The starting design is a 122-residue nanobody set against a Nif11 domain-containing protein from Desulfobacter.

Target sequence: MTIQNAINFIRQAQHDNDFRSKLVKADTSQIRQEILDQNDLIFTPEEFEEAYSLTLFKCQHQENADALMAFRMWWIMLYRSPDSGVTSP

Starting nanobody: QVQLVESGGGVVQAGGSLRLSCAASGSFYRIITVAWYRQAPGNVRRLVAAIISSTGRANYEDSVRGRFTISRDNAENTVSLQMNSLKPEDTAIYYCNVVAQHRRTGGLEDSWGQGTQVTVSS

Folding the sequences together gives this model.
Amino acid sequence: MTIQNAINFIRQAQHDNDFRSKLVKADTSQIRQEILDQNDLIFTPEEFEEAYSLTLFKCQHQENADALMAFRMWWIMLYRSPDSGVTSP
Amino acid sequence: QVQLVESGGGVVQAGGSLRLSCAASGSFYRIITVAWYRQAPGNVRRLVAAIISSTGRANYEDSVRGRFTISRDNAENTVSLQMNSLKPEDTAIYYCNVVAQHRRTGGLEDSWGQGTQVTVSS
Repeated sequence: MTIQNAINFIRQAQHDNDFRSKLVKADTSQIRQEILDQNDLIFTPEEFEEAYSLTLFKCQHQENADALMAFRMWWIMLYRSPDSGVTSP
Repeated sequence: QVQLVESGGGVVQAGGSLRLSCAASGSFYRIITVAWYRQAPGNVRRLVAAIISSTGRANYEDSVRGRFTISRDNAENTVSLQMNSLKPEDTAIYYCNVVAQHRRTGGLEDSWGQGTQVTVSS
């Protein structure tokens, strides 16, 4: 289930600083995809956004919802560039 | 870049209806999701509803399910939020959010509207 991979990514990456650091240090989206592939966490942008929304709606505590929204902002920022190195093959 | 313009907010009595609209313009390869968030005074911004562009699937916060309907006009790159049976707790600034892909091979960007005030009086 590709949406399930995105759910798993959210669950793992929210509390694993070393995993997040590897993703931040990746210079291209291709390198980030290789890191995700090595961890069996392949998903599309659509699958991430759906997993995010489903996870967010299940949050019963405001602190957890805030943390998840901050995590999404962090993840999208890895792809934000004004036309540099965010392309992937 | 994608630019968003929101409209449709205002003041309405409890039980009333409003329709918010968000027009997306600019240059992009494809839209990934469109969503509405809201932020009540003194609170953080919370997701209300979202559409996944590839499937058309809509997801809603429990408190608005059955009362709010998110929809997308495929031809005009607009998204709407029909809000029925409004309650005072729906009072908030409503923000349109779009995640778009700028290139076939990557380049994600999220974009936000300026916010439109919805006030529901009892």

Residues are numbered sequentially along each chain, without an antibody scheme. CDR1 and CDR2 lie against an acidic helical face bearing target E46, E49 and E50, with framework residues touching farther along. CDR3 covers target R72 and I76, also helical, and the loop at Y79 and R80. All structures and outcomes here come from computational prediction of the interface, with nothing measured. Each round mutates the parent sequence, the best design up to that point.

## Round 1: T33Q and D110Y

Binder T33, in CDR1, rests on target E49, and D110, in CDR3, on target I76. Does predicted binding go up, go down or stay flat after T33Q and D110Y?

Down, a long way. The variant has no reliable pose. Both replacements are larger, so crowding is plausible, but neither can be singled out.

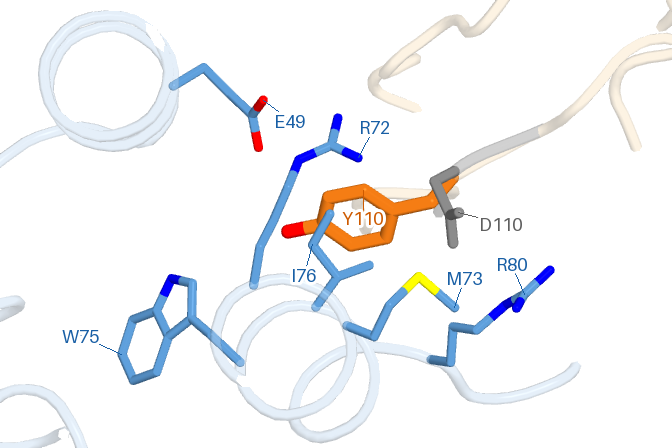
D110Y laid onto the parent's pose near target R72, M73 and I76, with the old side chain gray, the new one orange and target residues blue. Here and below, any dashes link polar atoms that lie close in one sampled model; the text goes by what most predictions agree on, which may be fewer bonds.

## Round 2: D110K

D110K alone reverses the binder's charge beside target I76. Which way would you expect it to push affinity?

Sharply down, in the prediction, with no dependable placement. Target R72 and R80 are nearby and may repel a lysine.

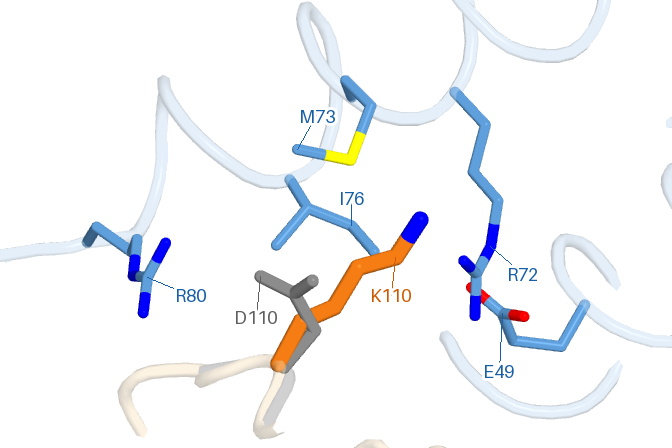
D110K laid onto the parent's pose near target R72, I76 and R80.

## Round 3: R103T and D110T

In CDR3, R103 grazes target D83, while D110 meets target I76. How does a variant with R103T and D110T compare with the parent sequence?

It is predicted to fall far short, and its contacts are uncertain. Removing the acid at 110 may matter, though R103T could contribute.

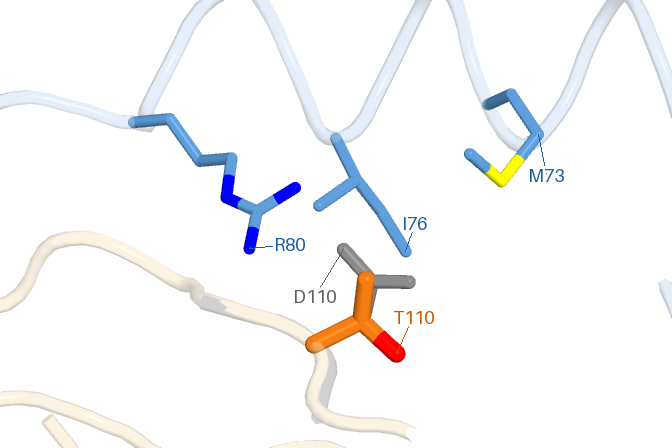
D110T overlaid on the parent's pose beside target M73, I76 and R80.

## Round 4: D110G

D110G removes the binder side chain lying on target I76. Is that an improvement?

No, it is a large predicted step backward, without a settled pose. Crowding cannot explain this one. Every replacement of D110 has fared badly, suggesting that aspartate itself suits these basic surroundings.

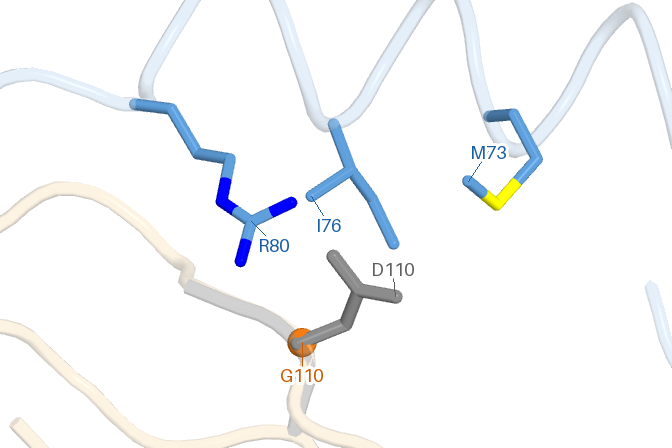
D110G overlaid on the parent's pose beside target M73, I76 and R80.

## Round 5: V99A

V99, in CDR3, also leans on target I76. Is trimming it with V99A likely to harm binding?

Yes, the predicted harm is severe, and the binder cannot be placed reliably. Alanine may be too short to preserve the hydrophobic contact.

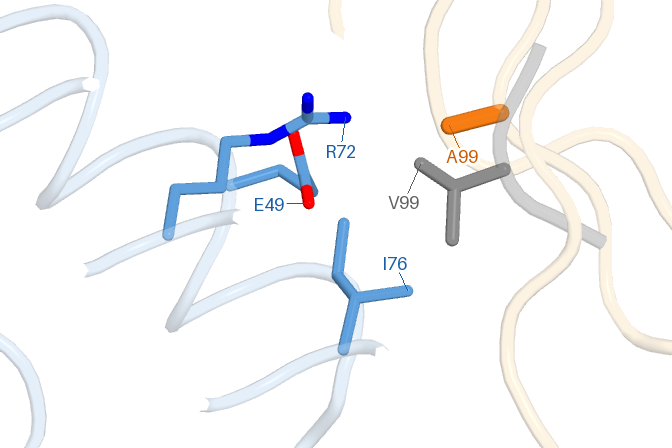
V99A with target E49, R72 and I76.

## Round 6: L108H

L108, in CDR3, nestles against target P45 and Y79. What is your verdict on L108H: tighter, looser or the same?

Much looser, as modelled, with no trustworthy pose. Those proline and tyrosine rings probably suit an oily leucine better than a polar histidine.

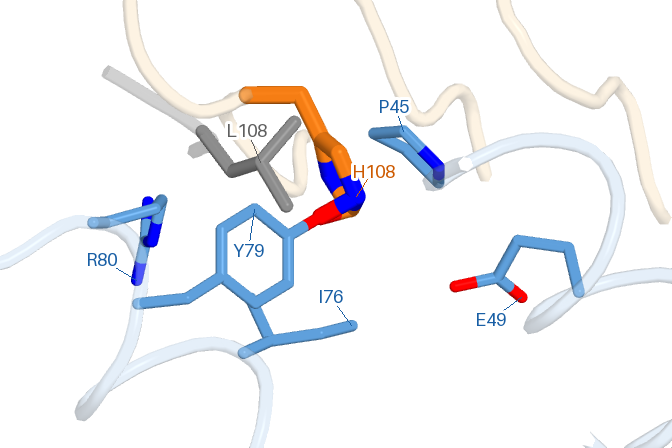
L108H with target P45, I76 and Y79.

## Round 7: I32Y

I32, in CDR1, covers target P45 and E46. After I32Y, is binding up, down or flat?

Far down, by prediction, and the pose is unresolved. A tyrosine ring may be too bulky to sit against this part of the helix.

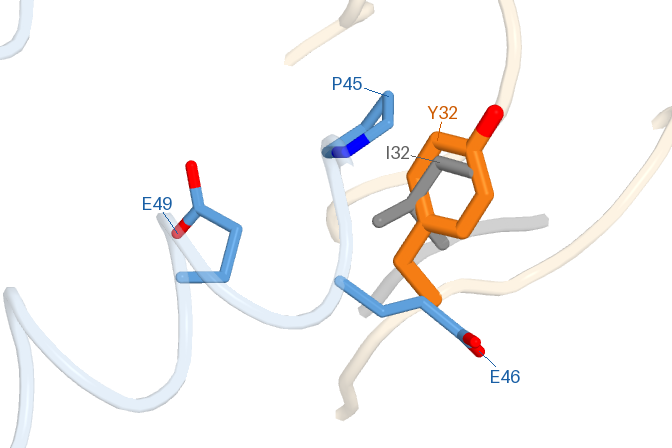
I32Y with target P45, E46 and E49.

## Round 8: I52H and R57Y

In CDR2, I52 lies across target E46, E49 and E50, and R57 forms a salt bridge with target E50. Where do I52H and R57Y push affinity?

Predicted affinity drops steeply, and no clear pose emerges. Tyrosine cannot supply the salt bridge, a plausible cost, although histidine may also disturb the packing.

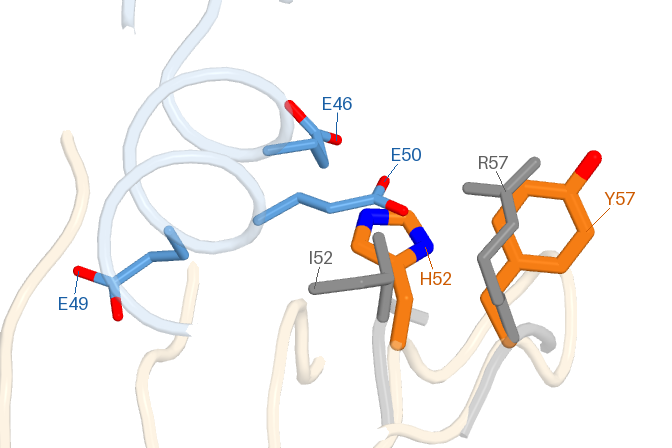
I52H and R57Y laid onto the parent's pose by target E46, E49 and E50.

## Round 9: S54L and V99Y

S54, in CDR2, brushes target E46, and binder V99 contacts target I76. How do S54L and V99Y measure up against the parent sequence?

The variant ranks far below it in computed binding, with no firm placement. Tyrosine might overfill a space that alanine underfills, but S54L clouds that reading.

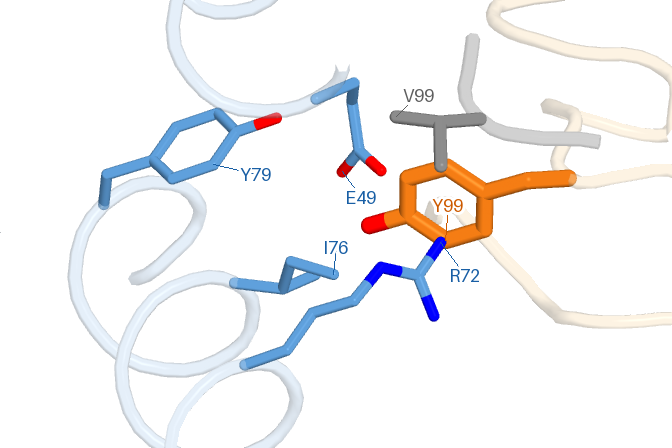
V99Y with target E49, R72, I76 and Y79.

## Round 10: I52L and G106I

Binder I52 sits on the target's glutamates, while G106, in CDR3, has no lasting contact. Do I52L and G106I improve matters?

No, predicted binding is far worse, and the contacts cannot be read. Either isoleucine's branching or glycine's backbone freedom could be important.

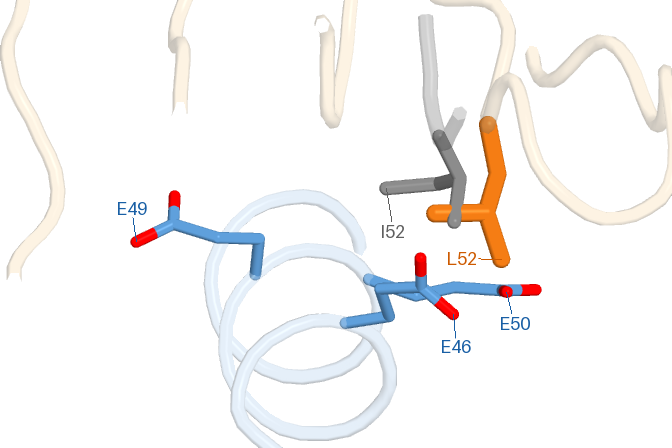
I52L with target E46, E49 and E50.

## Round 11: G107P and L108N

In CDR3, G107 skims target Y79, and L108 presses on target P45 and Y79. Are G107P and L108N likely to hurt?

Yes, badly, according to the prediction, which settles on no pose. Proline may constrain the loop, and asparagine probably serves this nonpolar contact poorly.

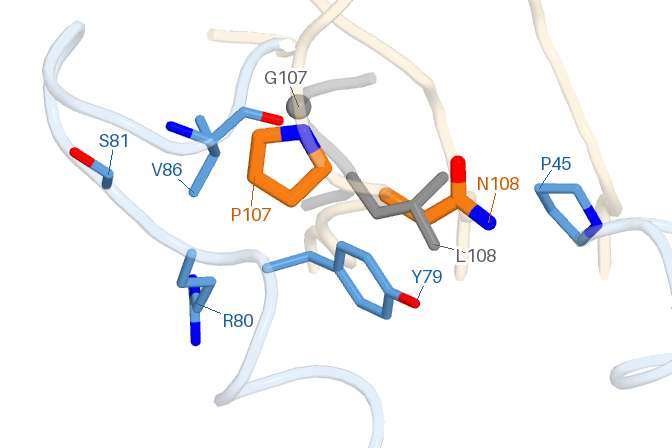
G107P and L108N overlaid on the parent's pose near target P45, Y79 and R80.

## Round 12: T33I and N59D

Binder T33 meets target E49, and N59, in CDR2, lightly touches target E50, S53, L54 and F57. Tighter, looser or the same with T33I and N59D?

Far looser is the prediction, with the placement in doubt. An acid near target E50 may be repelled, or isoleucine may crowd target E49.

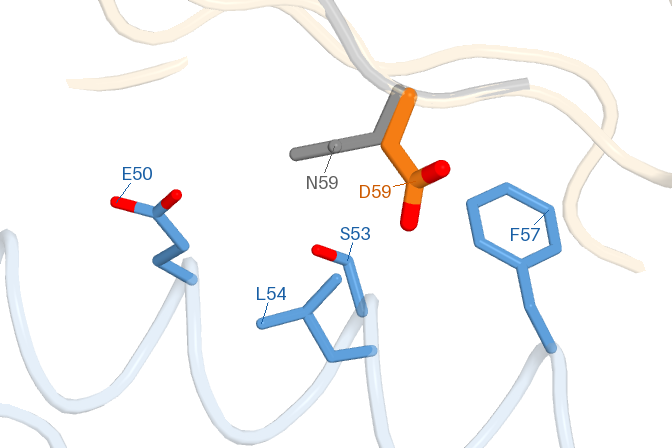
N59D laid onto the parent's pose near target E50, S53, L54 and F57.

## Round 13: I32S

I32S puts a small polar residue where the binder covers target P45 and E46. Up, down or flat?

Modelled binding goes well down, a large loss with no reliable pose. Since both serine and tyrosine fare badly, this position seems to need a medium-sized hydrophobic side chain.

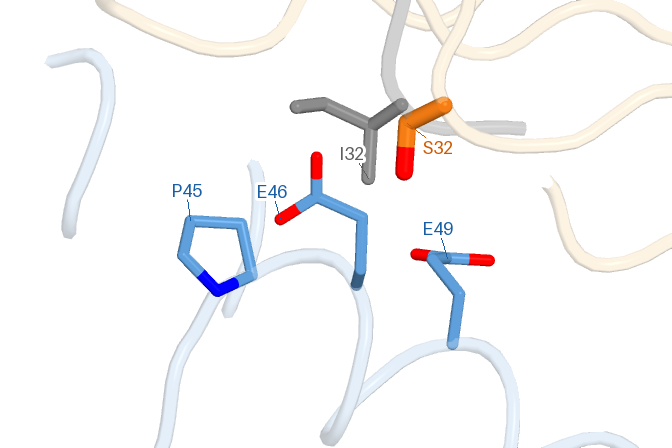
I32S with target P45, E46 and E49.

## Round 14: S54Y and N97Q

Binder S54 just reaches target E46, while N97, in CDR3, hydrogen-bonds to target R72. Which way do you think S54Y and N97Q move affinity?

Far downward, as computed, leaving the pose uncertain. Glutamine's extra length could misplace the hydrogen bond, or tyrosine could be too large at 54.

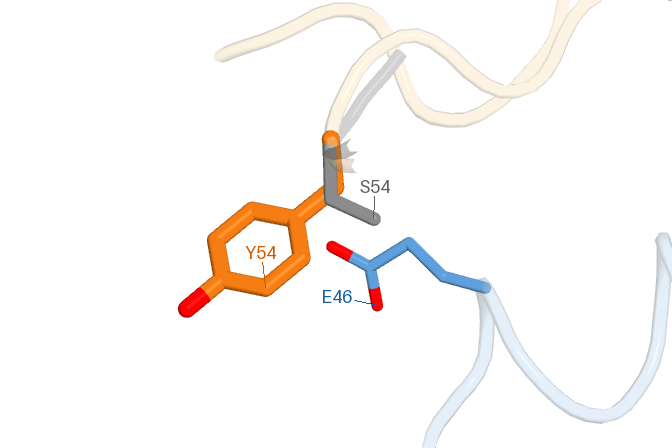
S54Y with target E46.

## Round 15: R57K and L108I

Binder R57 pairs with target E50, and L108 lies on target P45 and Y79. How do the conservative mutations R57K and L108I compare with the parent sequence?

They fall plainly short in predicted binding, though less drastically than earlier variants, and again the pose is unclear. Charge and hydrophobicity are preserved, so shape probably matters at one or both positions.

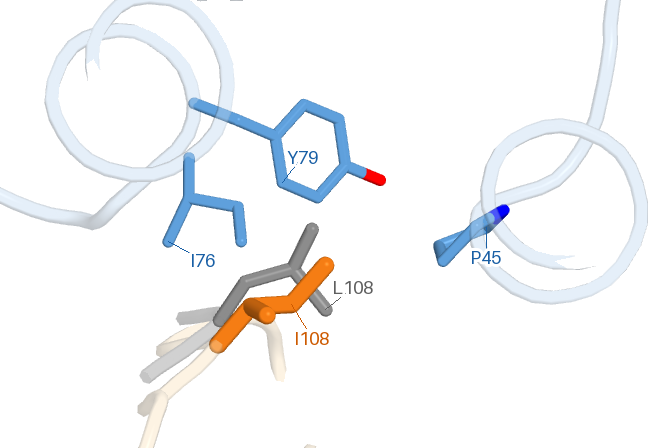
L108I with target P45, I76 and Y79.

## Round 16: R30Q and T33S

In CDR1, R30 forms a salt bridge with target E46, and T33 rests on target E49. Are R30Q and T33S an improvement?

Yes, a large predicted improvement, and this variant becomes the parent sequence. Binder Q30 makes no persistent contact, while S33 stays against target E49 and adds a hydrogen bond to it. Without threonine's methyl group, the hydroxyl may reach the carboxylate more easily, but the credit cannot be divided between the mutations.

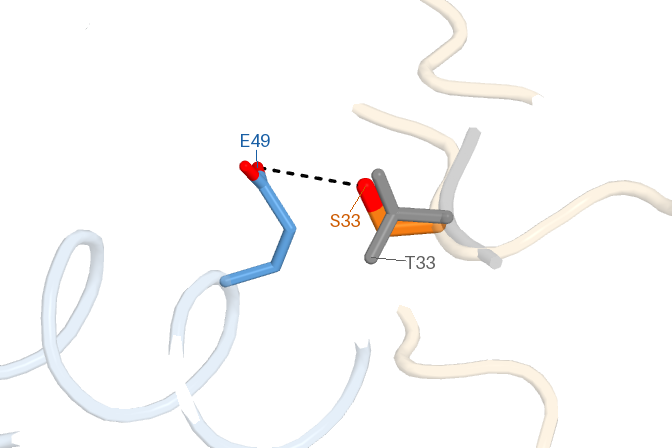
T33S with target E49.

## Round 17: S53L

Binder S53, in CDR2, has no regular contact with the target. Is S53L likely to be harmful?

No, it is predicted to help, and it joins the parent sequence. The leucine makes no steady contact either. Elsewhere, binder N59 settles against target L54, while binder S54 loses its packing on target E46 and D110 loses a salt bridge the parent makes with target R72. CDR2 may shift, but the contacts do not explain the gain.

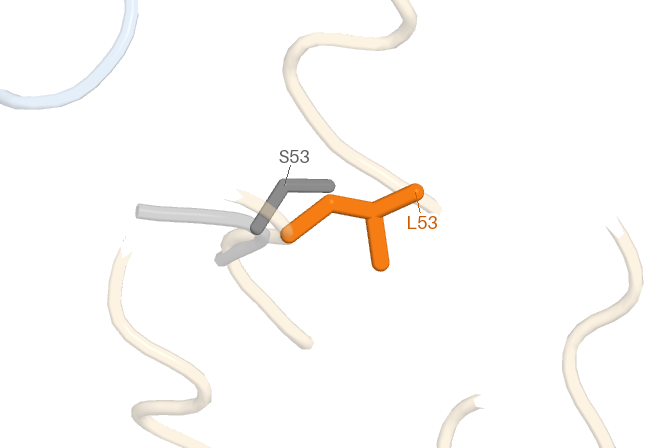
S53L, with no target residue close enough to draw.

## Round 18: L108A

L108A shortens the binder side chain spanning target P45 and Y79. Your verdict: tighter, looser or the same?

Much looser in the prediction, so leucine stays. Alanine keeps target Y79 but loses P45, and binder S33 loses its hydrogen bond to target E49. Binder E109 gains packing and a salt bridge with target R80, and D110 regains its bridge to target R72. These charge pairs apparently cannot make up for leucine's nonpolar reach.

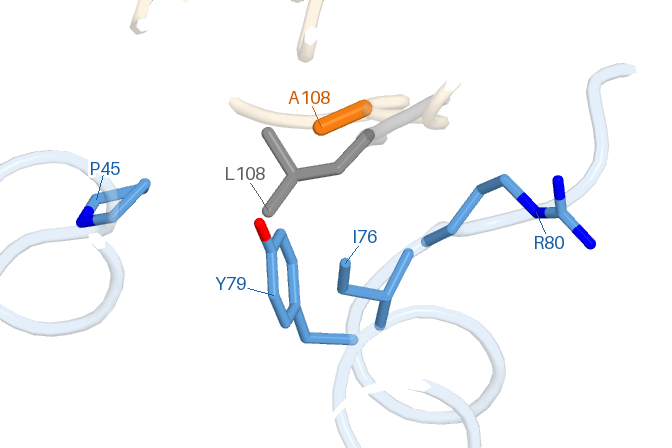
L108A with target P45, I76, Y79 and R80.

## Round 19: Q101I and G107R

In CDR3, Q101 grazes target P45 and Y79, and G107 brushes target Y79 and R80. After Q101I and G107R, is binding up, down or flat?

Up, by prediction, and both mutations are kept. I101 only skims target P45, Y79 and S81. R107 hydrogen-bonds to the backbone of target M77 and lies against target R80, despite their like charges. Binder D110 recovers its salt bridge with target R72, while S33 loses its hydrogen bond to target E49. Arginine's new contacts may outweigh the repulsion, though neither mutation is tested alone.

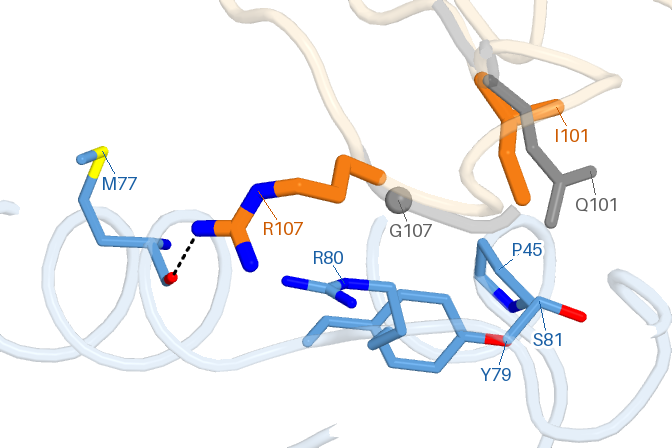
G107R and Q101I with target P45, M77, Y79, R80 and S81.

## What this target wants

The best design carries R30Q, T33S, S53L, Q101I and G107R. Its predicted binding is far better than the starting design's, and its interface is modelled with confidence.

Final sequence: QVQLVESGGGVVQAGGSLRLSCAASGSFYQIISVAWYRQAPGNVRRLVAAIILSTGRANYEDSVRGRFTISRDNAENTVSLQMNSLKPEDTAIYYCNVVAIHRRTGRLEDSWGQGTQVTVSS

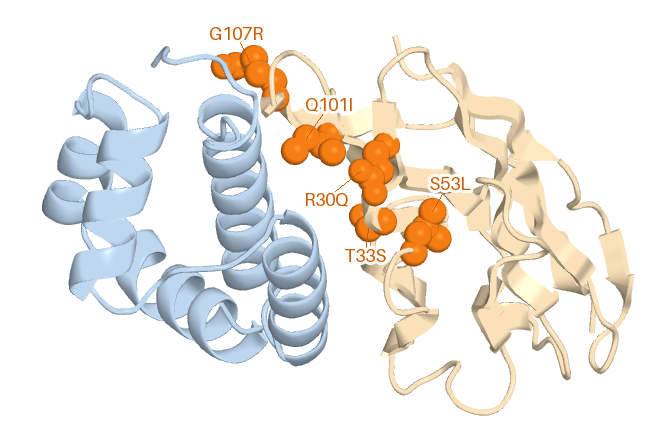
The whole final complex, with the target pale blue, the binder pale orange and side chains that differ from the start as orange spheres.

The predictions favor closely fitted aliphatic side chains: binder I32 on target P45 and E46, I52 across the target's glutamates, V99 now on target E49, and L108 on target P45, I76 and Y79. Single mutations support this at 32, 99 and 108. In the framework, Y37 hydrogen-bonds to target Y52 and L47 covers target S53, L56 and F57, though neither is varied.

Around that packing, they favor complementary polar groups: an aspartate at binder 110 and an asparagine at 97 facing target R72, and an arginine at 57 facing target E50. A small serine at binder 33 and a long arginine at 107 each belong to a beneficial pair of mutations, while leucine at 53 seems to help indirectly. The salt bridge from binder 30 is dispensable.

The predictions argue against replacing binder D110, against shrinking the aliphatic anchors or swapping them for polar or aromatic residues, and against counting on extra salt bridges to repay lost packing.